Engineer: The target is thioredoxin from Paenibacillaceae, with this sequence: MKPVNVNDTNADEQIRSHALTLLDFGAVWCPPCRTLLPILDELGEAYGSSLSILKLDCDESPETAAAYGVMSMPTVILFKNGEPVEKLVGLRSKAGYQAIIDRYLPASAGSTPANG

The starting minibinder is: SSEEYRRRAERLLRKYPQYADEFLRMFEDMKREGGPAYEGPEVMYAAYERFKYFVRMKKRAEA

Computed backbone of the complex, before any changes:
Amino acid sequence: MKPVNVNDTNADEQIRSHALTLLDFGAVWCPPCRTLLPILDELGEAYGSSLSILKLDCDESPETAAAYGVMSMPTVILFKNGEPVEKLVGLRSKAGYQAIIDRYLPASAGSTPANG
Amino acid sequence: SSEEYRRRAERLLRKYPQYADEFLRMFEDMKREGGPAYEGPEVMYAAYERFKYFVRMKKRAEA
């Protein structure tokens, strides 16, 4: 899905609205956070409706950042059914994020249809 | 400007001297991670903002 900005007023609701959600914690002063933005766009295209992608600015939304113990950025948290299942501190490659997301996809064996 | 953010960082360190070691670590980490693009004014801006964020989060955890 297309990445959506959230804040302290709606982050919890948005996390709970989808079975699988990726939440990016960033800041404007954080250059690797900027590098992550196009990666989030690519993940949204790759996973379609299977993955909700949210973005949060930690300076504008300190309550949510504090609730998840985010002390450095970027930090990306993967939620399954509203519960945090992975916390990824620091920038990773797209493939690094995909390897983790793929563990939590529902009933999916189709990510590697070797025979076509 | 770089000078403005340096003054702000110094003021914050005087108010919270117990976090001076953390600020030094943040500054060194950012220089290491940021590469050539983080020399000069942008390094001080990022360092100040990261330190301000850290102090803010520590205060919230203590509440």

Every structure and binding outcome discussed here is a computed prediction, not a measurement.

For the first candidate, would you label E to K at binder position 49 a gain, a loss or neutral?

Analyst: Neutral, as predicted, so the starting design remains the baseline. E49, in the binder's third helix, lies against the target's W29 and near the like charge of its D59. Lysine keeps the tryptophan contact and removes the charge mismatch, which suggests that the mismatch costs little.

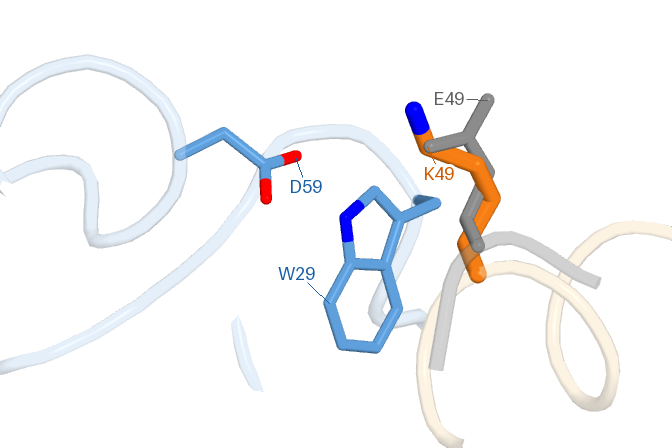
E to K at position 49 beside target W29 and D59, with the old side chain gray, the new one orange and target residues blue. Each close-up shows one of several predicted models, with close polar atoms joined by dashes; the discussion ignores those that don't recur across predictions.

Engineer: Does Y to H at position 53 gain or lose affinity against the baseline?

Analyst: It loses predicted affinity. From the third helix, Y53 nestles among the target's W29, C58, V70, M71 and M73 and hydrogen bonds to the V70 backbone. With histidine, the binder has no reliable placement. The smaller, more polar ring probably fills this largely hydrophobic pocket poorly.

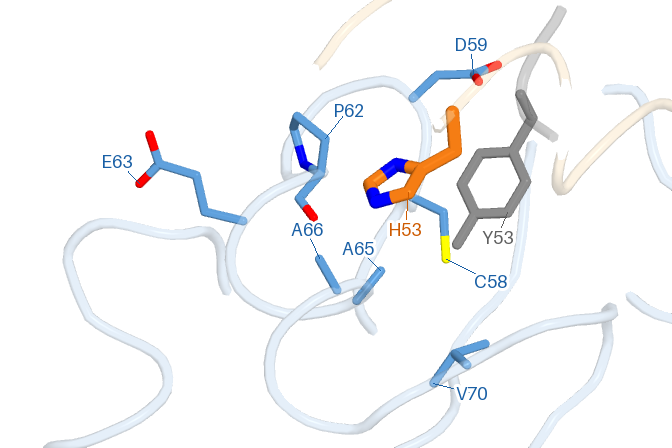
Y to H at position 53, with target residues including C58, D59 and V70.

Engineer: What is the net effect of E to D at position 49?

Analyst: A net loss in computed binding, and the docking becomes uncertain. Aspartate keeps the charge but is one carbon shorter. Since lysine is tolerated, I infer that the length available to lie along the target's W29 matters more than the charge.

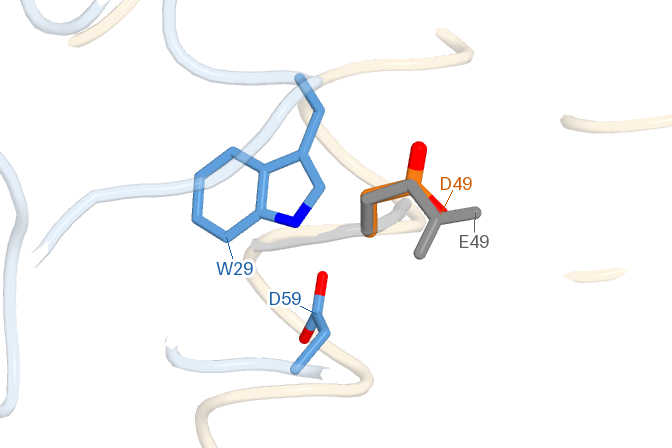
E to D at position 49, laid onto the earlier design's pose, with target W29 and D59.

Engineer: In what direction, if any, does F to N at position 54 move binding?

Analyst: Downward, in the prediction. F54, on the third helix, rests against the target's M71, and aromatic rings pair well with methionine. Small, polar asparagine offers little comparable surface, which may be why no dependable complex emerges.

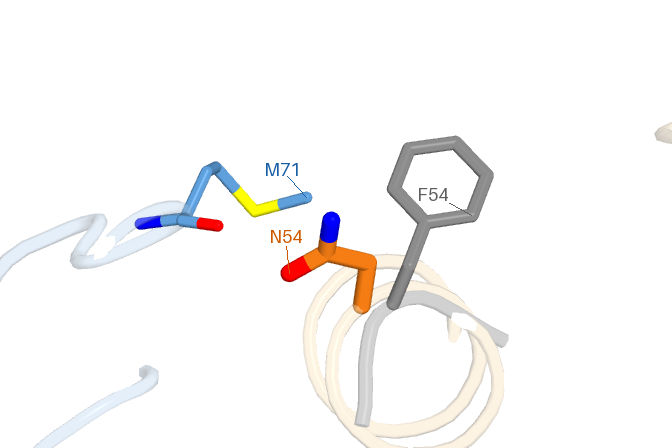
F to N at position 54, laid onto the earlier design's pose, with target M71.

Engineer: How does R to L at position 60 change binding?

Analyst: It leaves predicted binding about as it is, and the baseline stands. R60, near the end of the third helix, leans on the target's P62. Leucine only grazes P62 and A66, and binder Y53 loses its packing with target V70. The arginine seems to contribute little in this design.

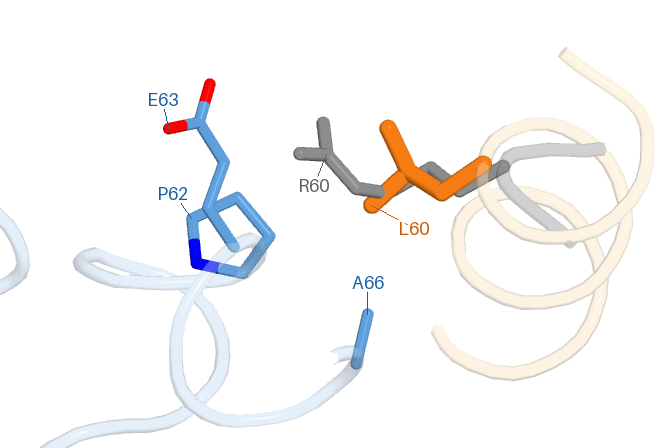
R to L at position 60, with target P62, E63 and A66.

Engineer: Is Y to V at position 53 a gain, a loss or neutral?

Analyst: A predicted loss, with no convincing binding mode. Valine is hydrophobic, but it is short and branched close to the backbone, which helices disfavor. It probably cannot span the target's pocket from W29 to M71, and it lacks tyrosine's hydroxyl.

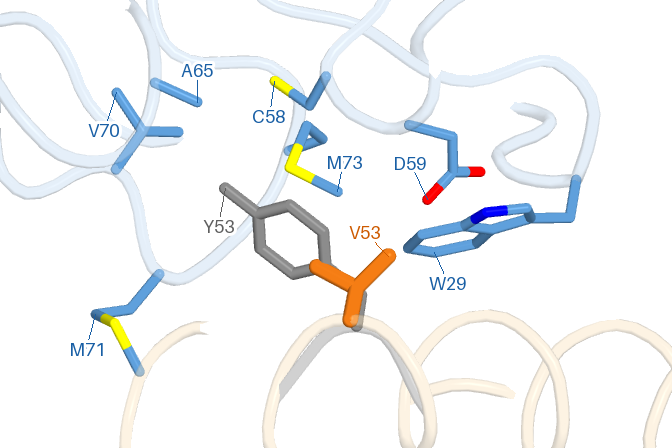
Y to V at position 53, laid onto the earlier design's pose, with target residues including W29, V70, M71 and M73.

Engineer: Does F to Q at position 54 gain or lose affinity?

Analyst: It loses computed affinity, and the binder's position is unresolved. Glutamine reaches farther than asparagine but still ends in a polar amide. Extra length apparently cannot replace the ring against the target's M71.

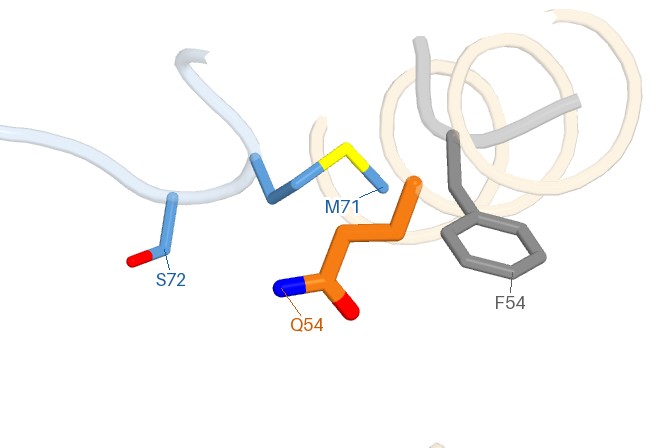
F to Q at position 54, with target M71 and S72.

Engineer: What is the net effect of Y to L at position 53?

Analyst: A net loss in modelled binding, again without a trustworthy pose. Leucine is hydrophobic and suits a helix, so those properties alone seem insufficient. Taken with histidine and valine, it suggests that the target's pocket favors a large aromatic side chain.

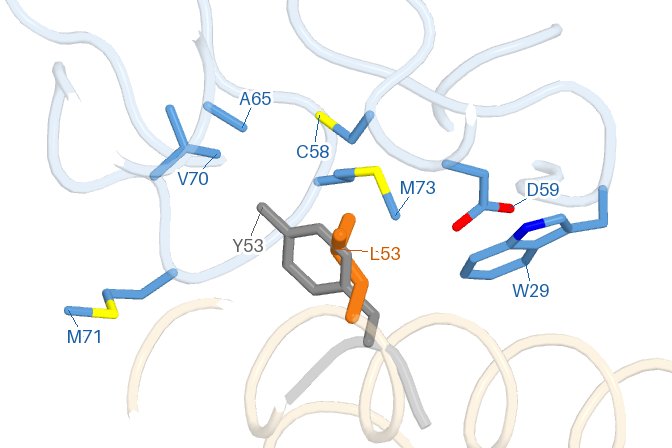
Y to L at position 53, with target residues including W29, C58, V70 and M73.

Engineer: Which way, if any, does E to W at position 49 move binding?

Analyst: Downward, by prediction. Glutamate's contact with the target's W29 gives way to an uncertain arrangement. A bulky, rigid indole may crowd the site, whereas the long, flexible glutamate and lysine can adapt to it.

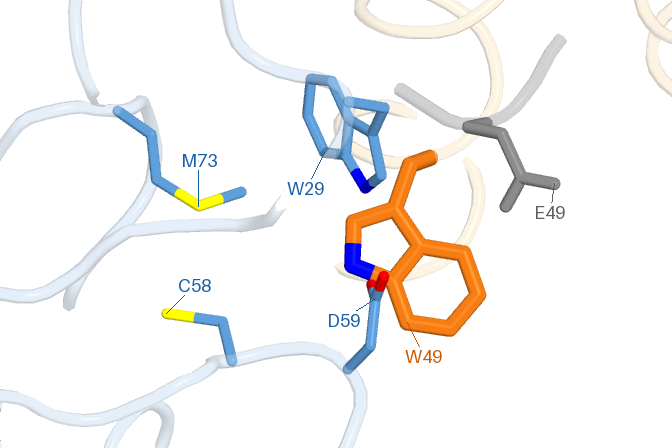
E to W at position 49, with target W29, C58, D59 and M73.

Engineer: How does R to N at position 50 change binding?

Analyst: It boosts predicted binding greatly, and this candidate becomes the baseline. R50, in the third helix, lies against the target's W29. Asparagine keeps that contact and adds a hydrogen bond to the backbone of target M73. Its short amide plausibly suits an exposed stretch of loop backbone and lets the binder settle differently.

The second helix now joins in, with binder M26 meeting target S72 and V89, and binder M30 meeting S72. Meanwhile, binder Y38 leaves target P31, Y53 gives up its hydrogen bond to target V70, and E49 no longer sits close to target D59. The benefit may come from this whole rearrangement.

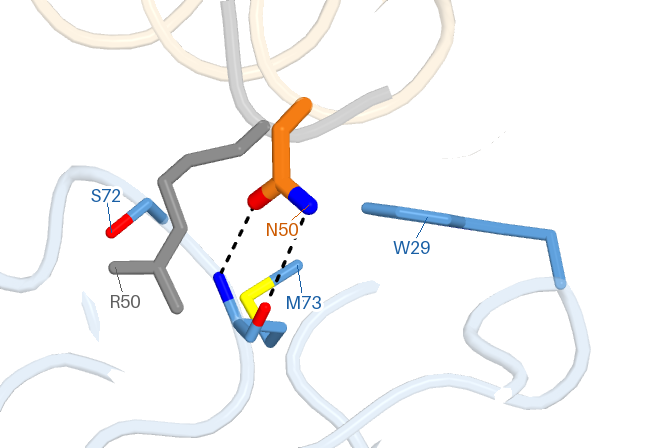
R to N at position 50, with the old binder laid onto the new pose and target W29, S72 and M73.

Engineer: Is P to E at position 41 a gain, a loss or neutral?

Analyst: A large predicted loss, leaving the docking in doubt. P41 sits in the binder loop before the third helix and has no lasting contact with the target, so contacts don't explain this. Proline's rigidity may hold that loop in a useful shape.

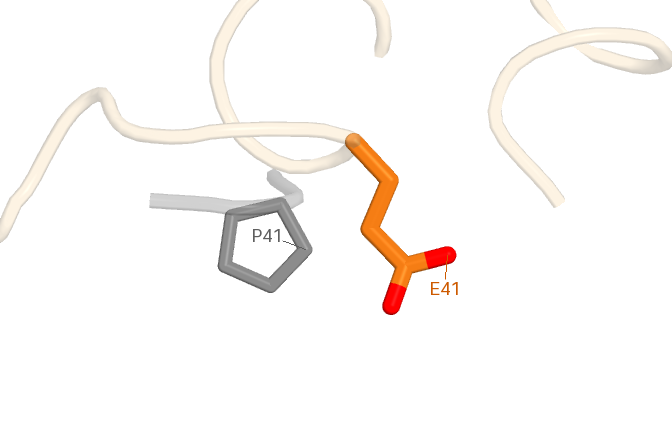
P to E at position 41, with no target residue close enough to be drawn.

Engineer: Does F to R at position 54 gain or lose affinity?

Analyst: It loses a great deal of predicted affinity, and no clear pose remains. Arginine is large and has a flat end group, but it brings a charge to where phenylalanine covers the target's M71. Size alone seems inadequate here.

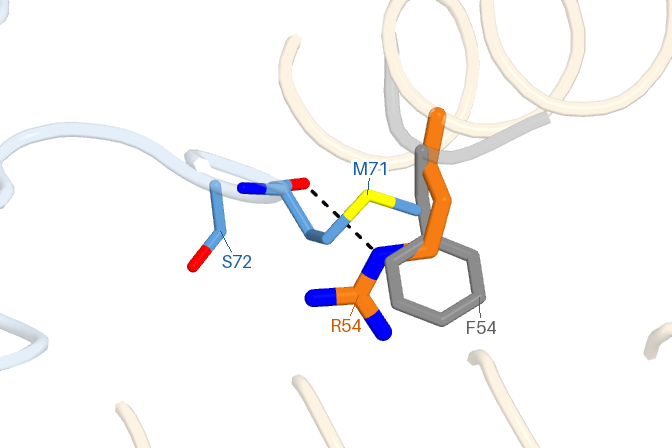
F to R at position 54, with target M71 and S72.

Engineer: What is the net effect of L to M at position 13?

Analyst: A net gain in computed binding, so the swap joins N50 in the baseline. Neither side chain, in the binder's first helix, makes steady contact with the target. The more flexible methionine might adjust the binder's internal packing, but the contacts offer no explanation.

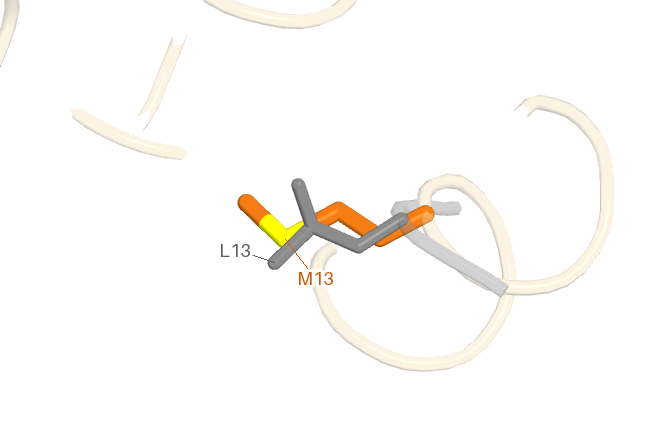
L to M at position 13, with no target residue close enough to be drawn.

Engineer: In what direction, if any, does Y to L at position 38 move binding?

Analyst: Sharply downward, as modelled. In the baseline, this loop tyrosine lies against the target's P32 and L91 and hydrogen bonds to the L91 backbone. Leucine holds neither residue, and binder M26 and M30 lose their target contacts too. Binder A46 now meets target P31, and binder K58 meets target M71, without making up the difference. The tyrosine probably anchors this side of the interface.

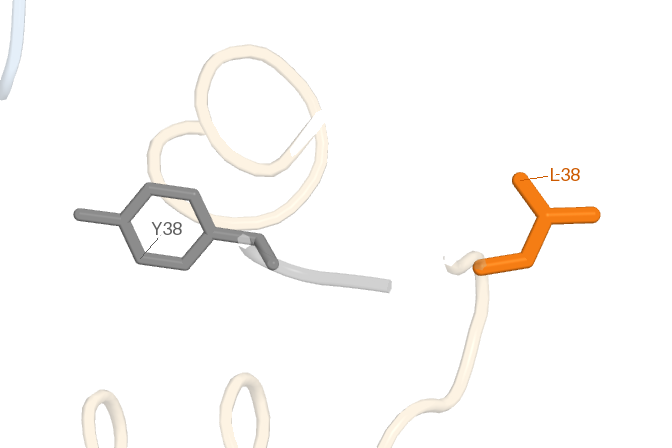
Y to L at position 38, with the old binder laid onto the new pose and no target residue close enough to be drawn.

Engineer: How does E to G at position 42 change binding?

Analyst: It erodes predicted binding. E42, at the start of the third helix, touches the target's P31 and forms a salt bridge with its R34. Glycine has no side chain to do either, and its flexibility may also loosen the helix.

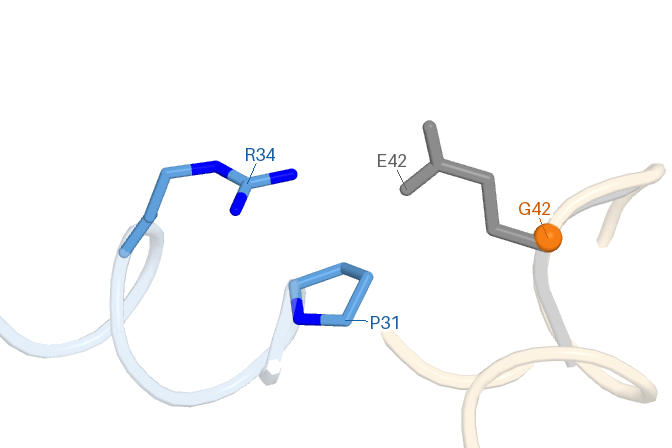
E to G at position 42, with target P31 and R34.

Engineer: Is F to K at position 54 a gain, a loss or neutral?

Analyst: A large predicted loss, with no well-defined complex. Lysine's carbon chain apparently cannot stand in for the ring beside the target's M71. Every polar or charged replacement tried here fares worse, which points to a need for nonpolar surface.

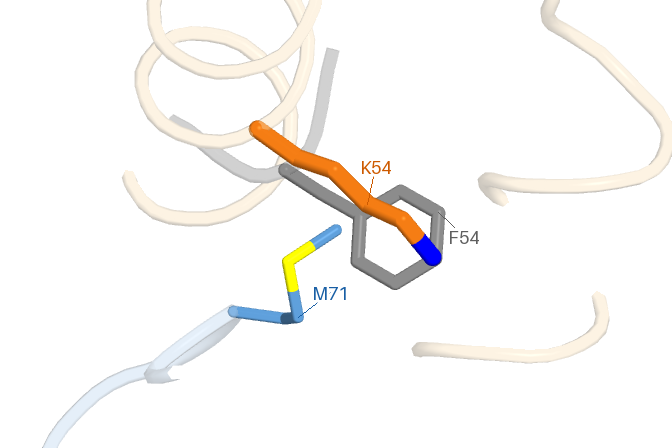
F to K at position 54, with target M71.

Engineer: Does E to S at position 42 gain or lose affinity?

Analyst: It loses computed affinity heavily, and the binder's placement becomes unreliable. Serine is short and uncharged, so it cannot reproduce the salt bridge to the target's R34. Glycine shares that shortcoming, and the contacts don't say why serine fares worse.

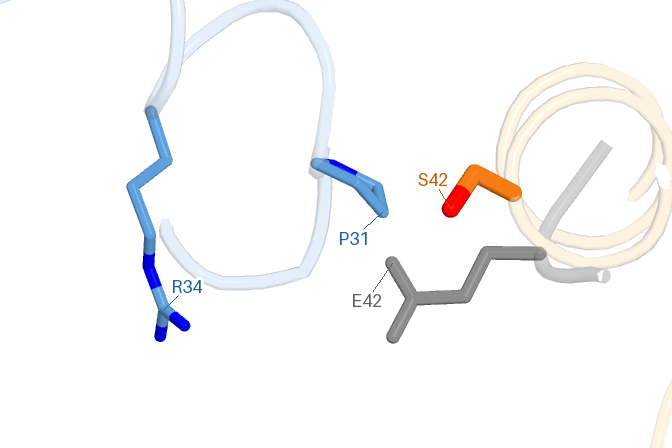
E to S at position 42, with target P31 and R34.

Engineer: What is the net effect of A to D at position 46?

Analyst: A large net gain in predicted binding, making this the baseline. A46, in the third helix, only brushes the target's P31 and P32, while aspartate sits firmly against both. It probably fills a gap. Those prolines begin a target helix, where a negative charge is often favorable, though that part is inference.

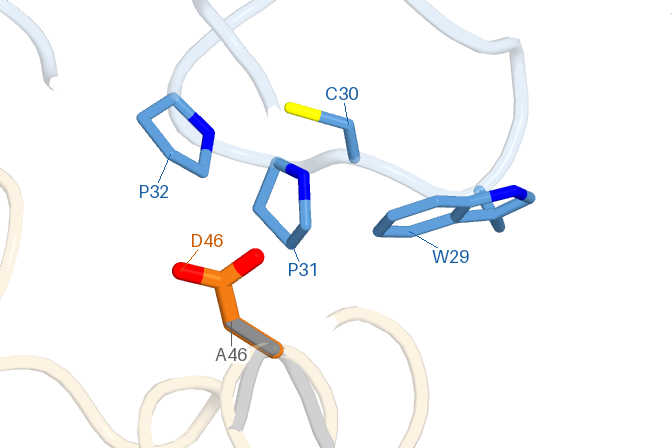
A to D at position 46, with target W29, C30, P31 and P32.

Engineer: Which way, if any, does Y to N at position 38 move binding?

Analyst: Steeply downward, in the prediction. Tyrosine's packing with the target's P32 and L91 disappears, along with its hydrogen bond to the L91 backbone. Binder K58 picks up target M71, which doesn't compensate. Neither nonpolar leucine nor polar asparagine substitutes, so the site likely needs tyrosine's combination of reach, ring and hydrogen bonding.

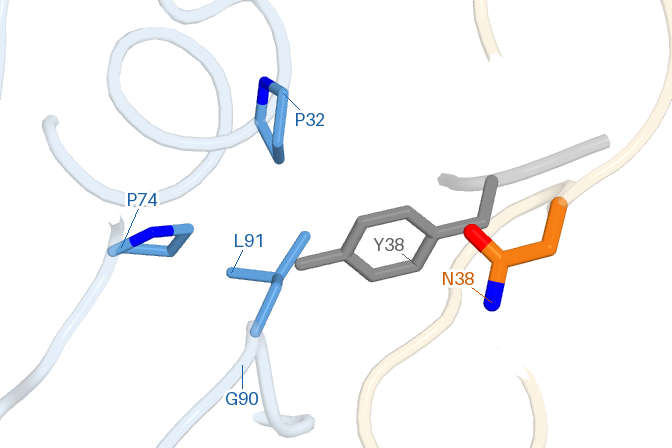
Y to N at position 38, with target P32, P74, G90 and L91.

Engineer: Which design comes out best overall?

Analyst: The one carrying R to N at position 50, L to M at position 13 and A to D at position 46. It is predicted to bind far better than the start, with a confidently modelled interface.

Its sequence is: SSEEYRRRAERLMRKYPQYADEFLRMFEDMKREGGPAYEGPEVMYDAYENFKYFVRMKKRAEA

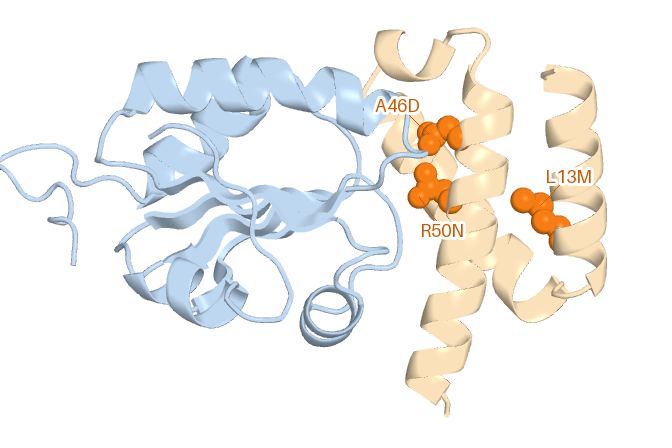
The whole final complex, with the target pale blue, the binder pale orange and the side chains that differ from the start as orange spheres.

Engineer: What does this target want from a binder?

Analyst: The predictions favor a helix that presents aromatic rings to a hydrophobic patch: binder Y53 among target W29, C58, M71 and M73, and F54 against M71. Alongside them, short polar side chains do well, with N50 bonding to the target's M73 backbone and D46 fitting against its P31 and P32. The neighboring surface favors a long acidic residue at binder position 42 for target R34, and tyrosine at 38 for target P32 and L91.

Binder M26, M30, Y45 and M57 add packing, though no swap tests them. Away from the interface, the predictions prefer proline at 41 and methionine at 13. Position 49 accepts a long, flexible side chain of either charge, and position 60 tolerates leucine in the starting design.

The changes to avoid, by these predictions, are smaller side chains at 38, 42 or 53, polar or charged ones at 54, a short or bulky one at 49, and glutamate in place of the loop proline at 41.